The target is 2-dehydro-3-deoxygalactonokinase from Donghicola, a sugar-acid kinase. The site addressed here combines largely hydrophobic strand residues with loops rich in small and polar side chains, and the binder is a nanobody (VHH).

Target sequence: MTSSAKNSPWHGALIEGATATLWTFDAGRAMGPAQTETLPDNAIIAGDSSYTLAVPCPVIPDALPSSGPQRVLPTVTQAAPRDRLTWARVAAIGFQSLNPEWDGILCLPGHDTTYWVHLSAKEIVSFQGCATPQLARTLNASTTPETEAAEQTMSRPANLAAQIHTAQVSQNANALLGHLLGAEIAATRPYWLGQEVALIGTTPITEAYATILNAQHVPLIRADGTKMVEKGFQILNAL

Starting nanobody: DVQLVESGGGLVQPGGSLRLSCAASESLTTLIKVAWYRQGPGEQRELVAVIYVLGITEYADSVKGRFTISRDNAKNMVYLLMSNLRPEDTAVYYCNRNETGPWGQGTQVTVSS

Here is the predicted structure of the unmutated complex.
């Protein structure tokens, strides 16, 4: 027996590894986020899962499968290149619901992974995850990139490993981030070149993406990542 | 506070199989992960297998292809099916939600050589 009344609180959880970021929704109000190692019984859960569907697929699903009292957002998979879209799909759902005619690219920097997602005709067509946020954190990079370092790596990505070491020897954390982003931006050129990009994130590295993409004259719009996740959960709850 | 209780250990011959059980006192779906660990004689406790709330599994290299972790949310049970057992699999096996404890009594698995 579960309540379907709008006056009952419900929860949305983004699962990464052994922890979750939890929102509580009560009477139309979103509270949180908060970190947790324990889930409430009546949550919509997004994370890496055995419930999958392959691209191309609708951004907003028709229904959510259940795992006990929990409702699960399926993981989106891609065979070539092999990849899995997890938490970022919630933000993409929120964005798509507010921008129903969007044909273009989402760039969604997260804590460990940045996702580049191609949306067309209300479908996820393809996507690419990049480990730059994890690498930047692990290597103690700055949150402010040196644009010239990014340009150097974009023009010759094979130099990345040496450029990272030179930046470390020079104690130049801005150049370090620049080199990492330059490699990613070179690798993701098929997504952003000639396209309008929606940059959706809440972490400090999000501003670094904006800096480098603006330097490449990419038409950018910005959306608040927390608000997109909240909206995404609201759309999922209404299914 | 969810309690996890291990059972199903025993004595088996090399090449044999056992299924260990981990019974949860409350709904498994409130735990983001459950894992099996083991501690052999004179050894430190090591991770064996993990199952996450959404069904993703991970295994230690030493047991890949031989052990299978699974969960039954309706029965609040996590299982470890151990196949093709070797003497080095002899250990006390524990299930837990993390590596820091508290730990149960565990269940002894002995593979006689």
């Amino acid at each position: 027996m579960t309540s379907s009344a709008k006056n009952s609180p419900w929860h949305g959880a983004l699962i990464e590894g052994a922890t979750a970021t939890l929102w509580t929704f009560d009477a139309g109000r979103a509270m949180g986020p908060a970190q947790t190692e324990t889930l409430p019984d009546n949550a919509i859960i997004a994370g890496d899962s055995s419930y999958t569907l392959a691209v191309p697929c609708p951004v907003i699903p028709d229904a959510l499968p259940s795992s006990g009292p929990q409702r699960v957002l399926p993981t989106v998979t891609q065979a070539a290149p092999r990849d899995r879209l997890t938490w970022a799909r919630v933000a993409a759902i929120g964005f798509q619901s507010l921008n129903p005619e969007w044909d273009g690219i989402l760039c969604l920097p997260g804590h460990d992974t940045t996702y580049w997602v191609h949306l067309s005709a209300k479908e996820i067509v393809s996507f690419q995850g990049c480990a730059t946020p994890q690498l930047a954190r692990t290597l103690n990079a700055s949150t402010t990139p040196e644009t010239e370092a990014a340009e150097q790596t974009m023009s010759r990505p094979a130099n990345l490993a040496a450029q990272i070491h030179t930046a470390q020897v020079s104690q130049n954390a801005n150049a370090l981030l620049g080199h990492l982003l330059g490699a990613e931006i070179a690798a993701t050129r098929p997504y952003w070149l000639g396209q309008e990009v929606a940059l959706i994130g809440t972490t400090p590295i999000t501003e670094a993406y904006a800096t480098i993409l603006n330097a490449q004259h990419v038409p950018l719009i910005r959306a608040d990542g927390t608000k997109m996740v909240e909206k995404g959960f609201q759309i999922l709850n209404a299914l | 506070d969810v309690q996890l209780v291990e059972s199903g250990g025993g004595l088996v011959q090399p090449g044999g199989s056992l299924r260990l059980s981990c019974a949860a006192s409350e709904s498994l779906t409130t735990l983001i992960k459950v894992a099996w660990y083991r501690q052999g004689p004179g050894e430190q406790r090591e991770l064996v297998a993990v199952i996450y709330v959404l069904g993703i599994t991970e295994y230690a290299d030493s047991v890949k292809g031989r052990f299978t972790i699974s969960r039954d949310n309706a029965k609040n049970m996590v299982y470890l099916l151990m196949s093709n057992l070797r003497p080095e699999d002899t250990a006390v096996y524990y299930c837990n939600r993390n590596e820091t404890g508290p730990w149960g009594q565990g269940t002894q698995v002995t593979v006689s050589s």

All structures and binding changes described here are computational predictions, not experimental observations. Numbering runs sequentially along each chain and follows no antibody scheme.

In the starting model, CDR1 rests I32 against target A18, T19, A20, E37 and L39. CDR2 places L54 among target I15, I45, V72 and the G47–S50 loop, while R97 of CDR3 hydrogen-bonds to target E37 and T38. Each candidate is compared with the baseline, the best design so far.

## Candidate 1

Y52V+G55Q gives a predicted loss. In the baseline, binder Y52 lies against target G17, and G55 grazes target S50. The mutant cannot be placed reliably, so its contacts offer no explanation, and the baseline stays.

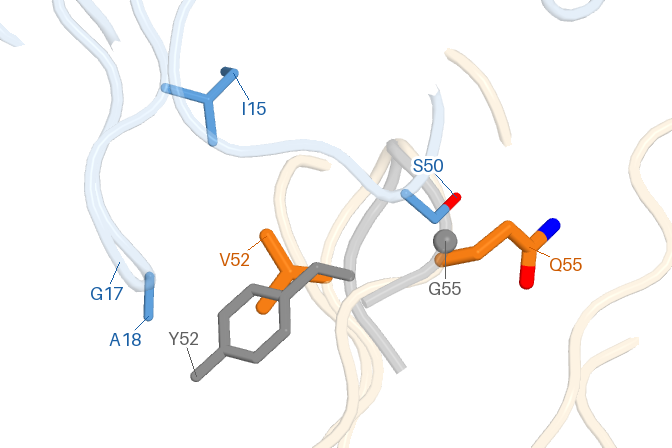
Y52V+G55Q near target I15, G17, A18 and S50, with old side chains gray, new ones orange and target residues blue. Throughout, dashed lines are the polar contacts of just the one model drawn; the text goes by what most predictions agree on, which may be fewer bonds.

## Candidate 2

With T30V+R97L, predicted affinity decreases sharply. No dependable pose emerges. Binder T30 bonds to target L39 through its backbone, which valine could also do, whereas leucine lacks the polar group of R97. That makes R97L the likelier cause, by inference only.

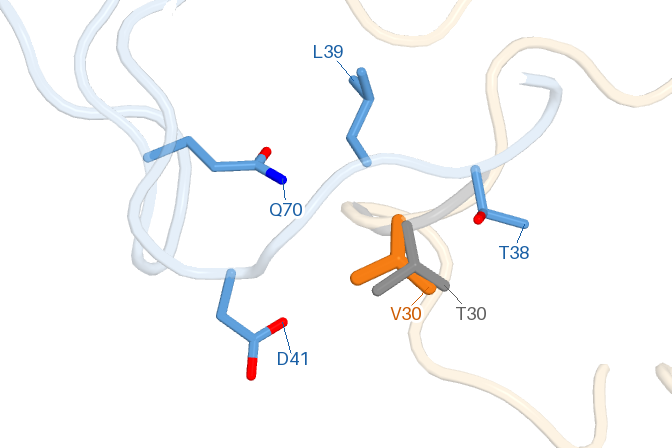
T30V beside target T38, L39, D41 and Q70.

## Candidate 3

T29Y+I56Y is inferior by the score. Binder T29 ordinarily touches target P69 and Q70, and I56 covers target D48 and S49. Tyrosines may be too bulky against these loops, but their placement is uncertain.

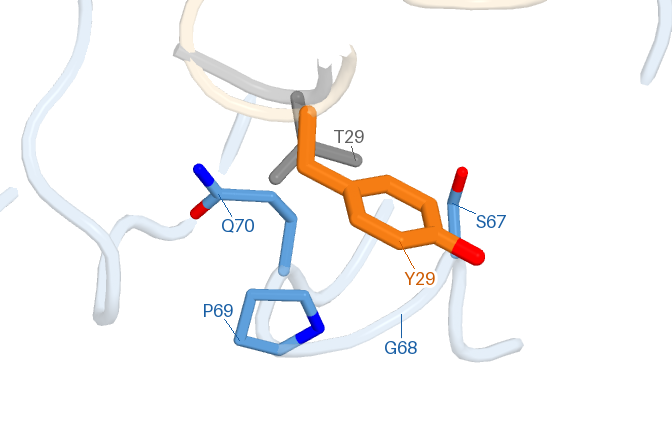
T29Y at the target's S67–Q70 loop.

## Candidate 4

Y52R+L54F is expected to be a much weaker binder. It adds a charge where the nanobody meets target G17 and enlarges the leucine seated among target I15, I45 and V72. The model settles on no clear arrangement, and the two effects cannot be separated.

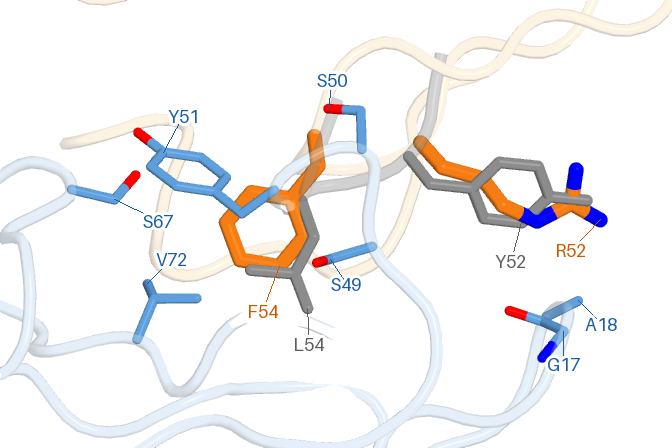
Y52R+L54F with target G17, A18, S49–Y51, S67 and V72.

## Candidate 5

The modelled interface deteriorates with L54H+I56V. Both original residues contact target D48 and S49. Histidine is more polar than leucine and valine shorter than isoleucine, so poorer packing is plausible, though there is no trustworthy pose to confirm it.

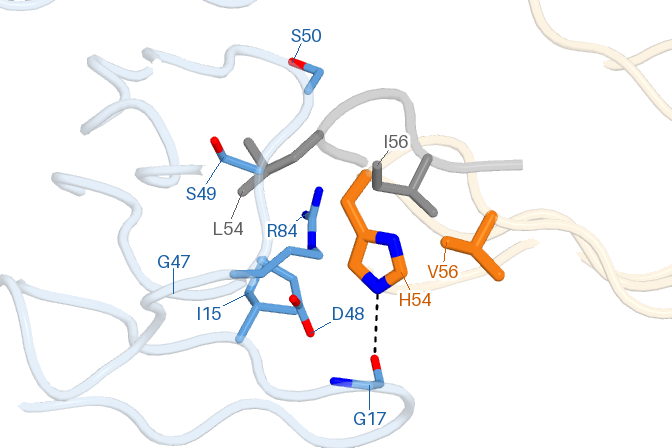
L54H+I56V near target I15, G17, G47–S50 and R84.

## Candidate 6

Predicted affinity decreases for I32D+Y52F. Phenylalanine removes only a hydroxyl from the ring beside target G17. Aspartate brings negative charge to a position facing target A20, L39 and the acidic E37, which seems the greater liability, although the binding mode is unresolved.

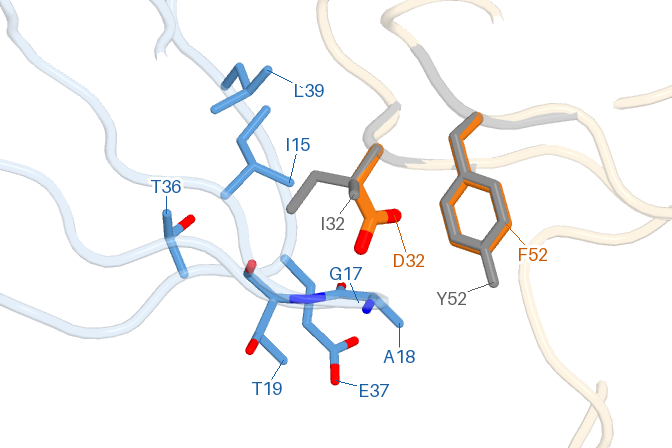
I32D+Y52F laid onto the earlier design's pose, near target G17–T19, E37 and L39.

## Candidate 7

T29L+R97L produces a large predicted loss. Leucines replace the residue touching target P69 and the arginine bonded to target E37 and T38, and no reliable complex results. Both candidates containing R97L fare very poorly, which implicates it without isolating it.

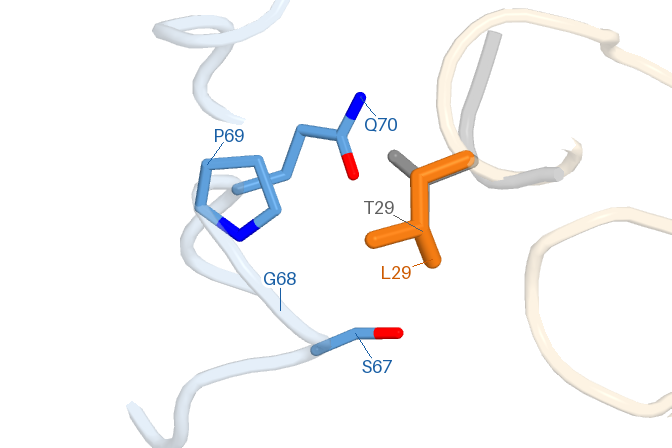
T29L beside target S67, G68, P69 and Q70.

## Candidate 8

T30I+L54W is far inferior by the score. The baseline uses these positions for backbone bonds to target L39 and S50. Tryptophan may overfill the space leucine occupies, but the mutant's geometry is too uncertain to tell.

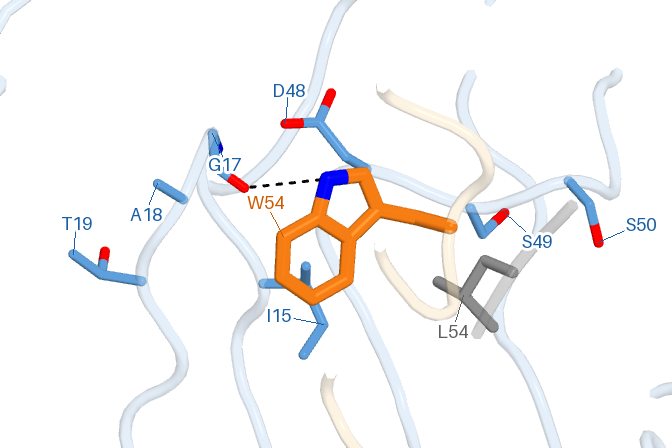
L54W among target I15, G17–T19 and D48–S50.

## Candidate 9

With I32W+G55N, the modelled interface deteriorates severely. An indole could crowd the target surface around A20 and L39, and losing glycine could strain CDR2 near target S50. Without a credible pose, both remain conjecture. The starting design is still the baseline.

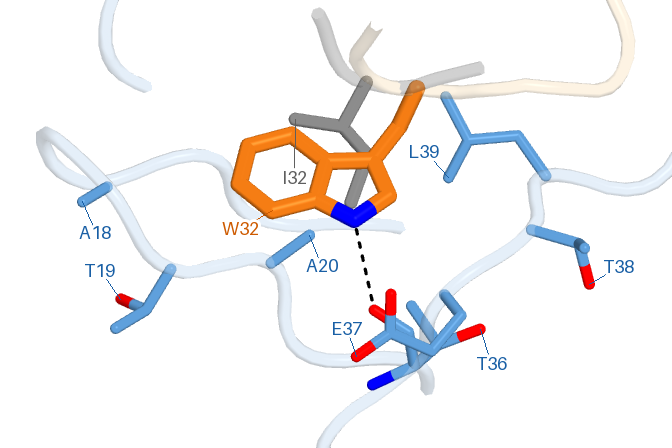
I32W facing target A18–A20 and T36–L39.

## Candidate 10

T29N+T100K gives a predicted gain. Binder N29 keeps the contact with target P69 and the backbone bond to Q70, and adds hydrogen bonds to target Q70 and the S67 backbone. Framework N73 gives up its bond to target S67.

Neither threonine nor lysine at binder position 100 touches the target consistently, so the amide's fit to this polar loop is the likelier explanation. Both mutations enter the baseline.

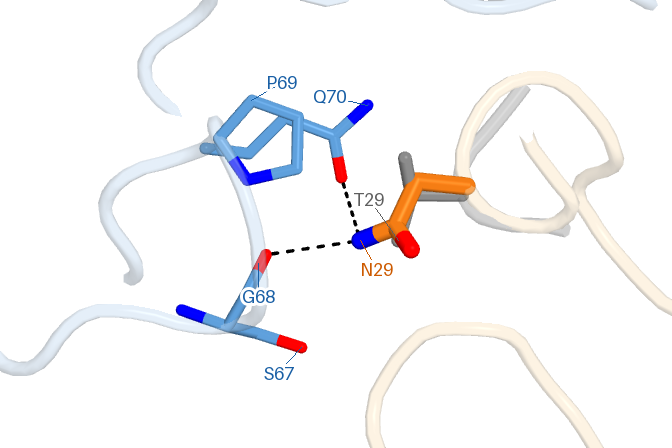
T29N against the target loop from S67 to Q70.

## Candidate 11

Predicted affinity increases with I32V+Y52V. Binder V32 retains target A20, E37 and L39, trades A18 and T19 for T36 and T38, and forms a backbone-to-backbone bond with target E37. V52 rests on target A18, where the baseline's Y52 only brushes G17. Binder N98 also gains a hydrogen bond to target E37.

Smaller side chains may let the nanobody settle closer. Y52V also appears in candidate 1, a predicted loss, so it does not guarantee improvement. Both mutations are carried forward.

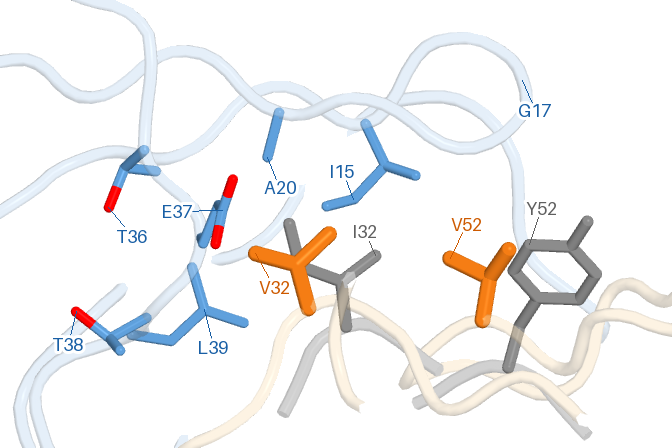
I32V+Y52V with target I15, G17, A20 and T36–L39.

## Candidate 12

V53R+E58I is superior by the score. Binder R53 preserves valine's packing against target L39 and reaches further to hydrogen-bond with S67 and Q70, while N29 loses bonds to those same target residues. Binder V52 gains target I15, and R97 again shows its bonds to target E37 and T38.

Binder position 58 only skims target G17 and A18 before and after, so arginine's long stem and polar tip probably matter more. The baseline takes both mutations.

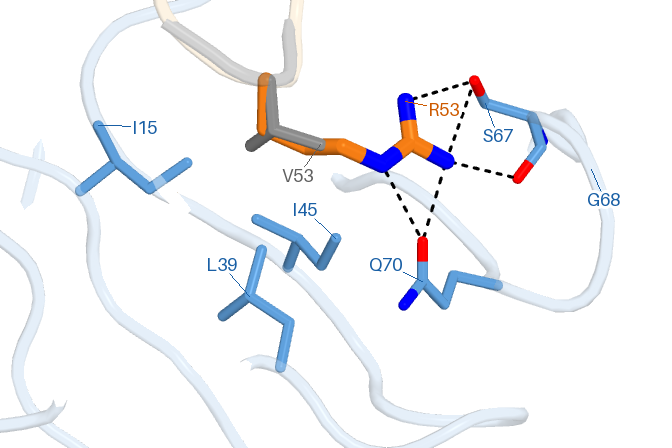
V53R near target I15, L39, I45, S67 and Q70.

## Candidate 13

V50W+L54Y is expected to be a far weaker binder. W50 leans on target A18, which valine hardly reaches, and Y54 adds hydrogen bonds to target S67 and Q70. However, L54's backbone bonds to target S50 disappear, as does a bond from binder R53 to target S67. The larger rings may displace CDR2 from its seat.

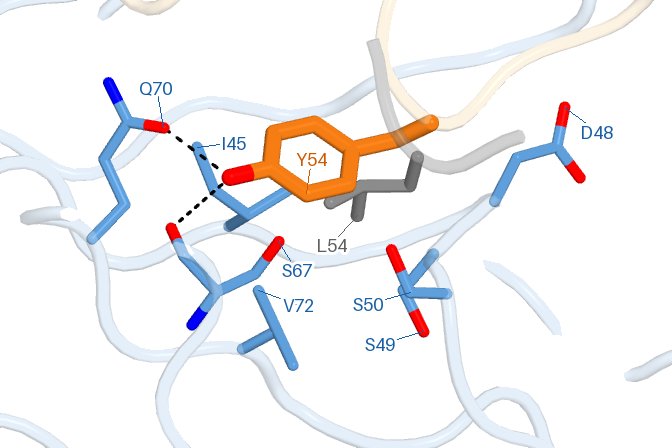
L54Y among target I45, D48–S50, S67, Q70 and V72.

## Candidate 14

L54F+I56T leaves predicted affinity about unchanged. Binder F54 adds target I15 and Y51 to its packing but loses the backbone bonds to S50, and T56 lets go of target D48 and S49. Broader hydrophobic contact may offset these losses. Neither mutation is kept.

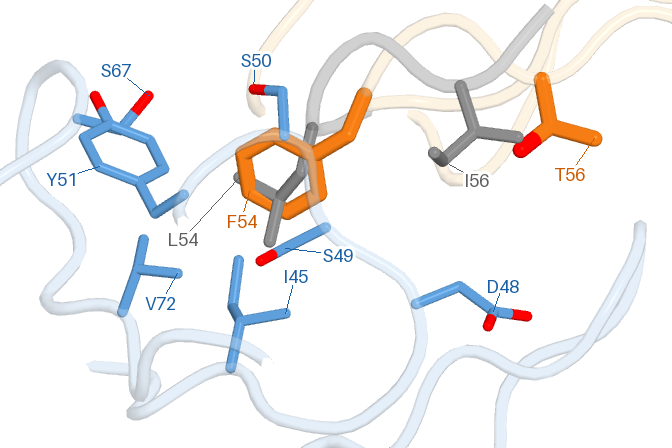
L54F+I56T near target I45, D48–Y51, S67 and V72.

## Candidate 15

L54Y+N98Y brings a large predicted loss. It alters both the leucine bonded to target S50 and the asparagine bonded to target E37, and the resulting pose is unreliable. This repeats the steep drop seen with L54Y in candidate 13, again alongside another mutation.

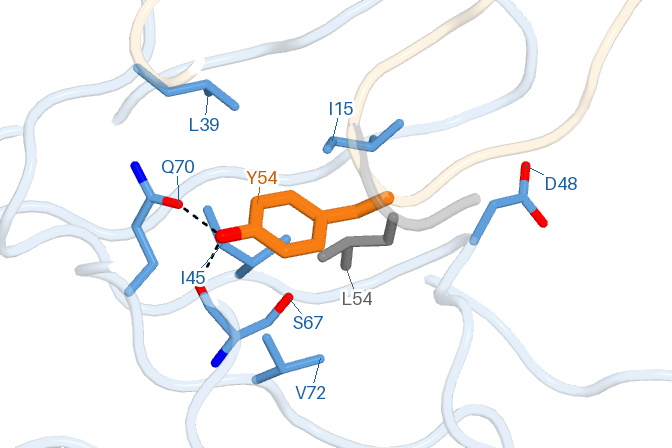
L54Y with target I15, L39, I45, S67, Q70 and V72.

## Candidate 16

The modelled interface deteriorates with R53K+G55S. Binder K53 keeps arginine's bonds to target S67 and Q70 and adds packing against I15 and I45, while S55, like glycine, scarcely meets target S50. These local contacts do not explain the result, but the loss of binder R97's bonds to target E37 and T38 may.

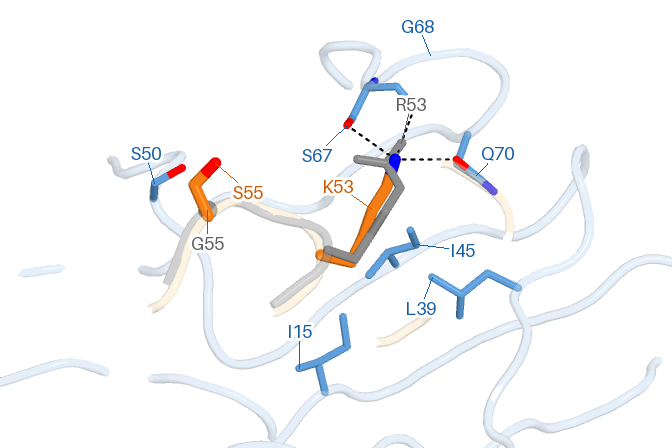
R53K+G55S near target I15, L39, I45, S50, S67 and Q70.

## Candidate 17

For T30R+I56G, predicted affinity decreases greatly. Binder R30 keeps the backbone bond to target L39 and gains a salt bridge with D41. G56 abandons target D48 and S49, however, and binder L54 loses its backbone-to-backbone bond with target S50. A loosened CDR2 may outweigh the new charge pair.

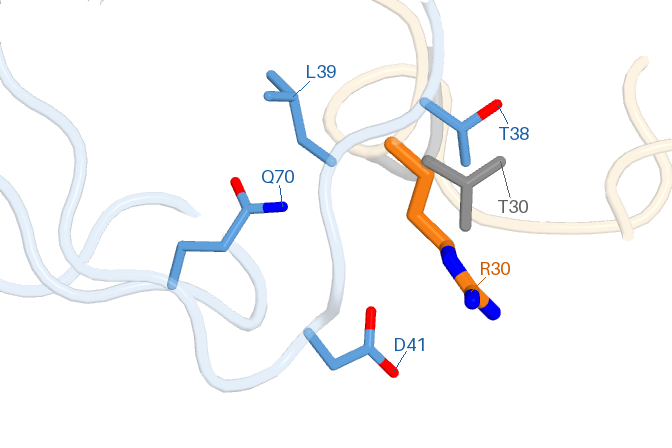
T30R beside target T38, L39, D41 and Q70.

## The best design and what the target favors

The best design is candidate 12, carrying T29N+I32V+Y52V+V53R+E58I+T100K. It is expected to be a much stronger binder than the start, though confidence in its modelled interface is only moderate.

Final sequence: DVQLVESGGGLVQPGGSLRLSCAASESLNTLVKVAWYRQGPGEQRELVAVIVRLGITIYADSVKGRFTISRDNAKNMVYLLMSNLRPEDTAVYYCNRNEKGPWGQGTQVTVSS

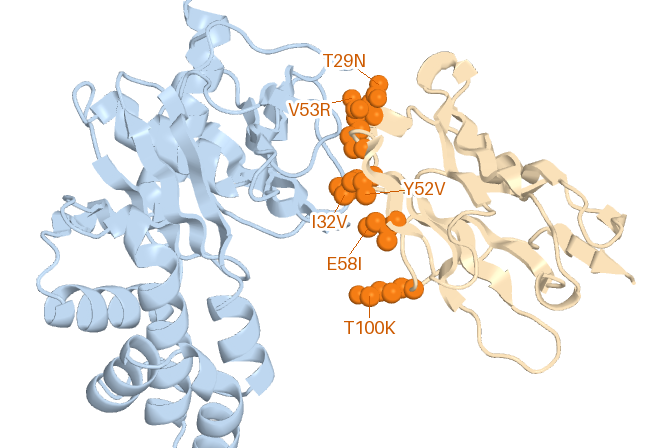
The whole final complex, with the target pale blue, the binder pale orange and side chains that differ from the start as orange spheres.

The predictions favor compact hydrophobic residues at binder positions 32 and 52, facing target A20 and L39, and I15 and A18, respectively. Leucine suits position 54 against target I45 and V72, supported by binder I56 on target D48 and S49. Backbone bonds from binder 30, 32 and 54 to target L39, E37 and S50 complete this core.

Around it, they favor polar side chains: binder N29 and R53 at the target's S67–Q70 loop, and binder R97 and N98 at target E37 and T38. Binder I58 and K100 have no clear interface role.

The predictions argue against tryptophan or aspartate at 32, leucine at 97, glycine at 56 and replacement of G55. Position 54 fares poorly with histidine, tyrosine or tryptophan, while phenylalanine is tolerated in one of its two pairings. Because every mutation is tested with a partner, these single-position preferences remain inferences.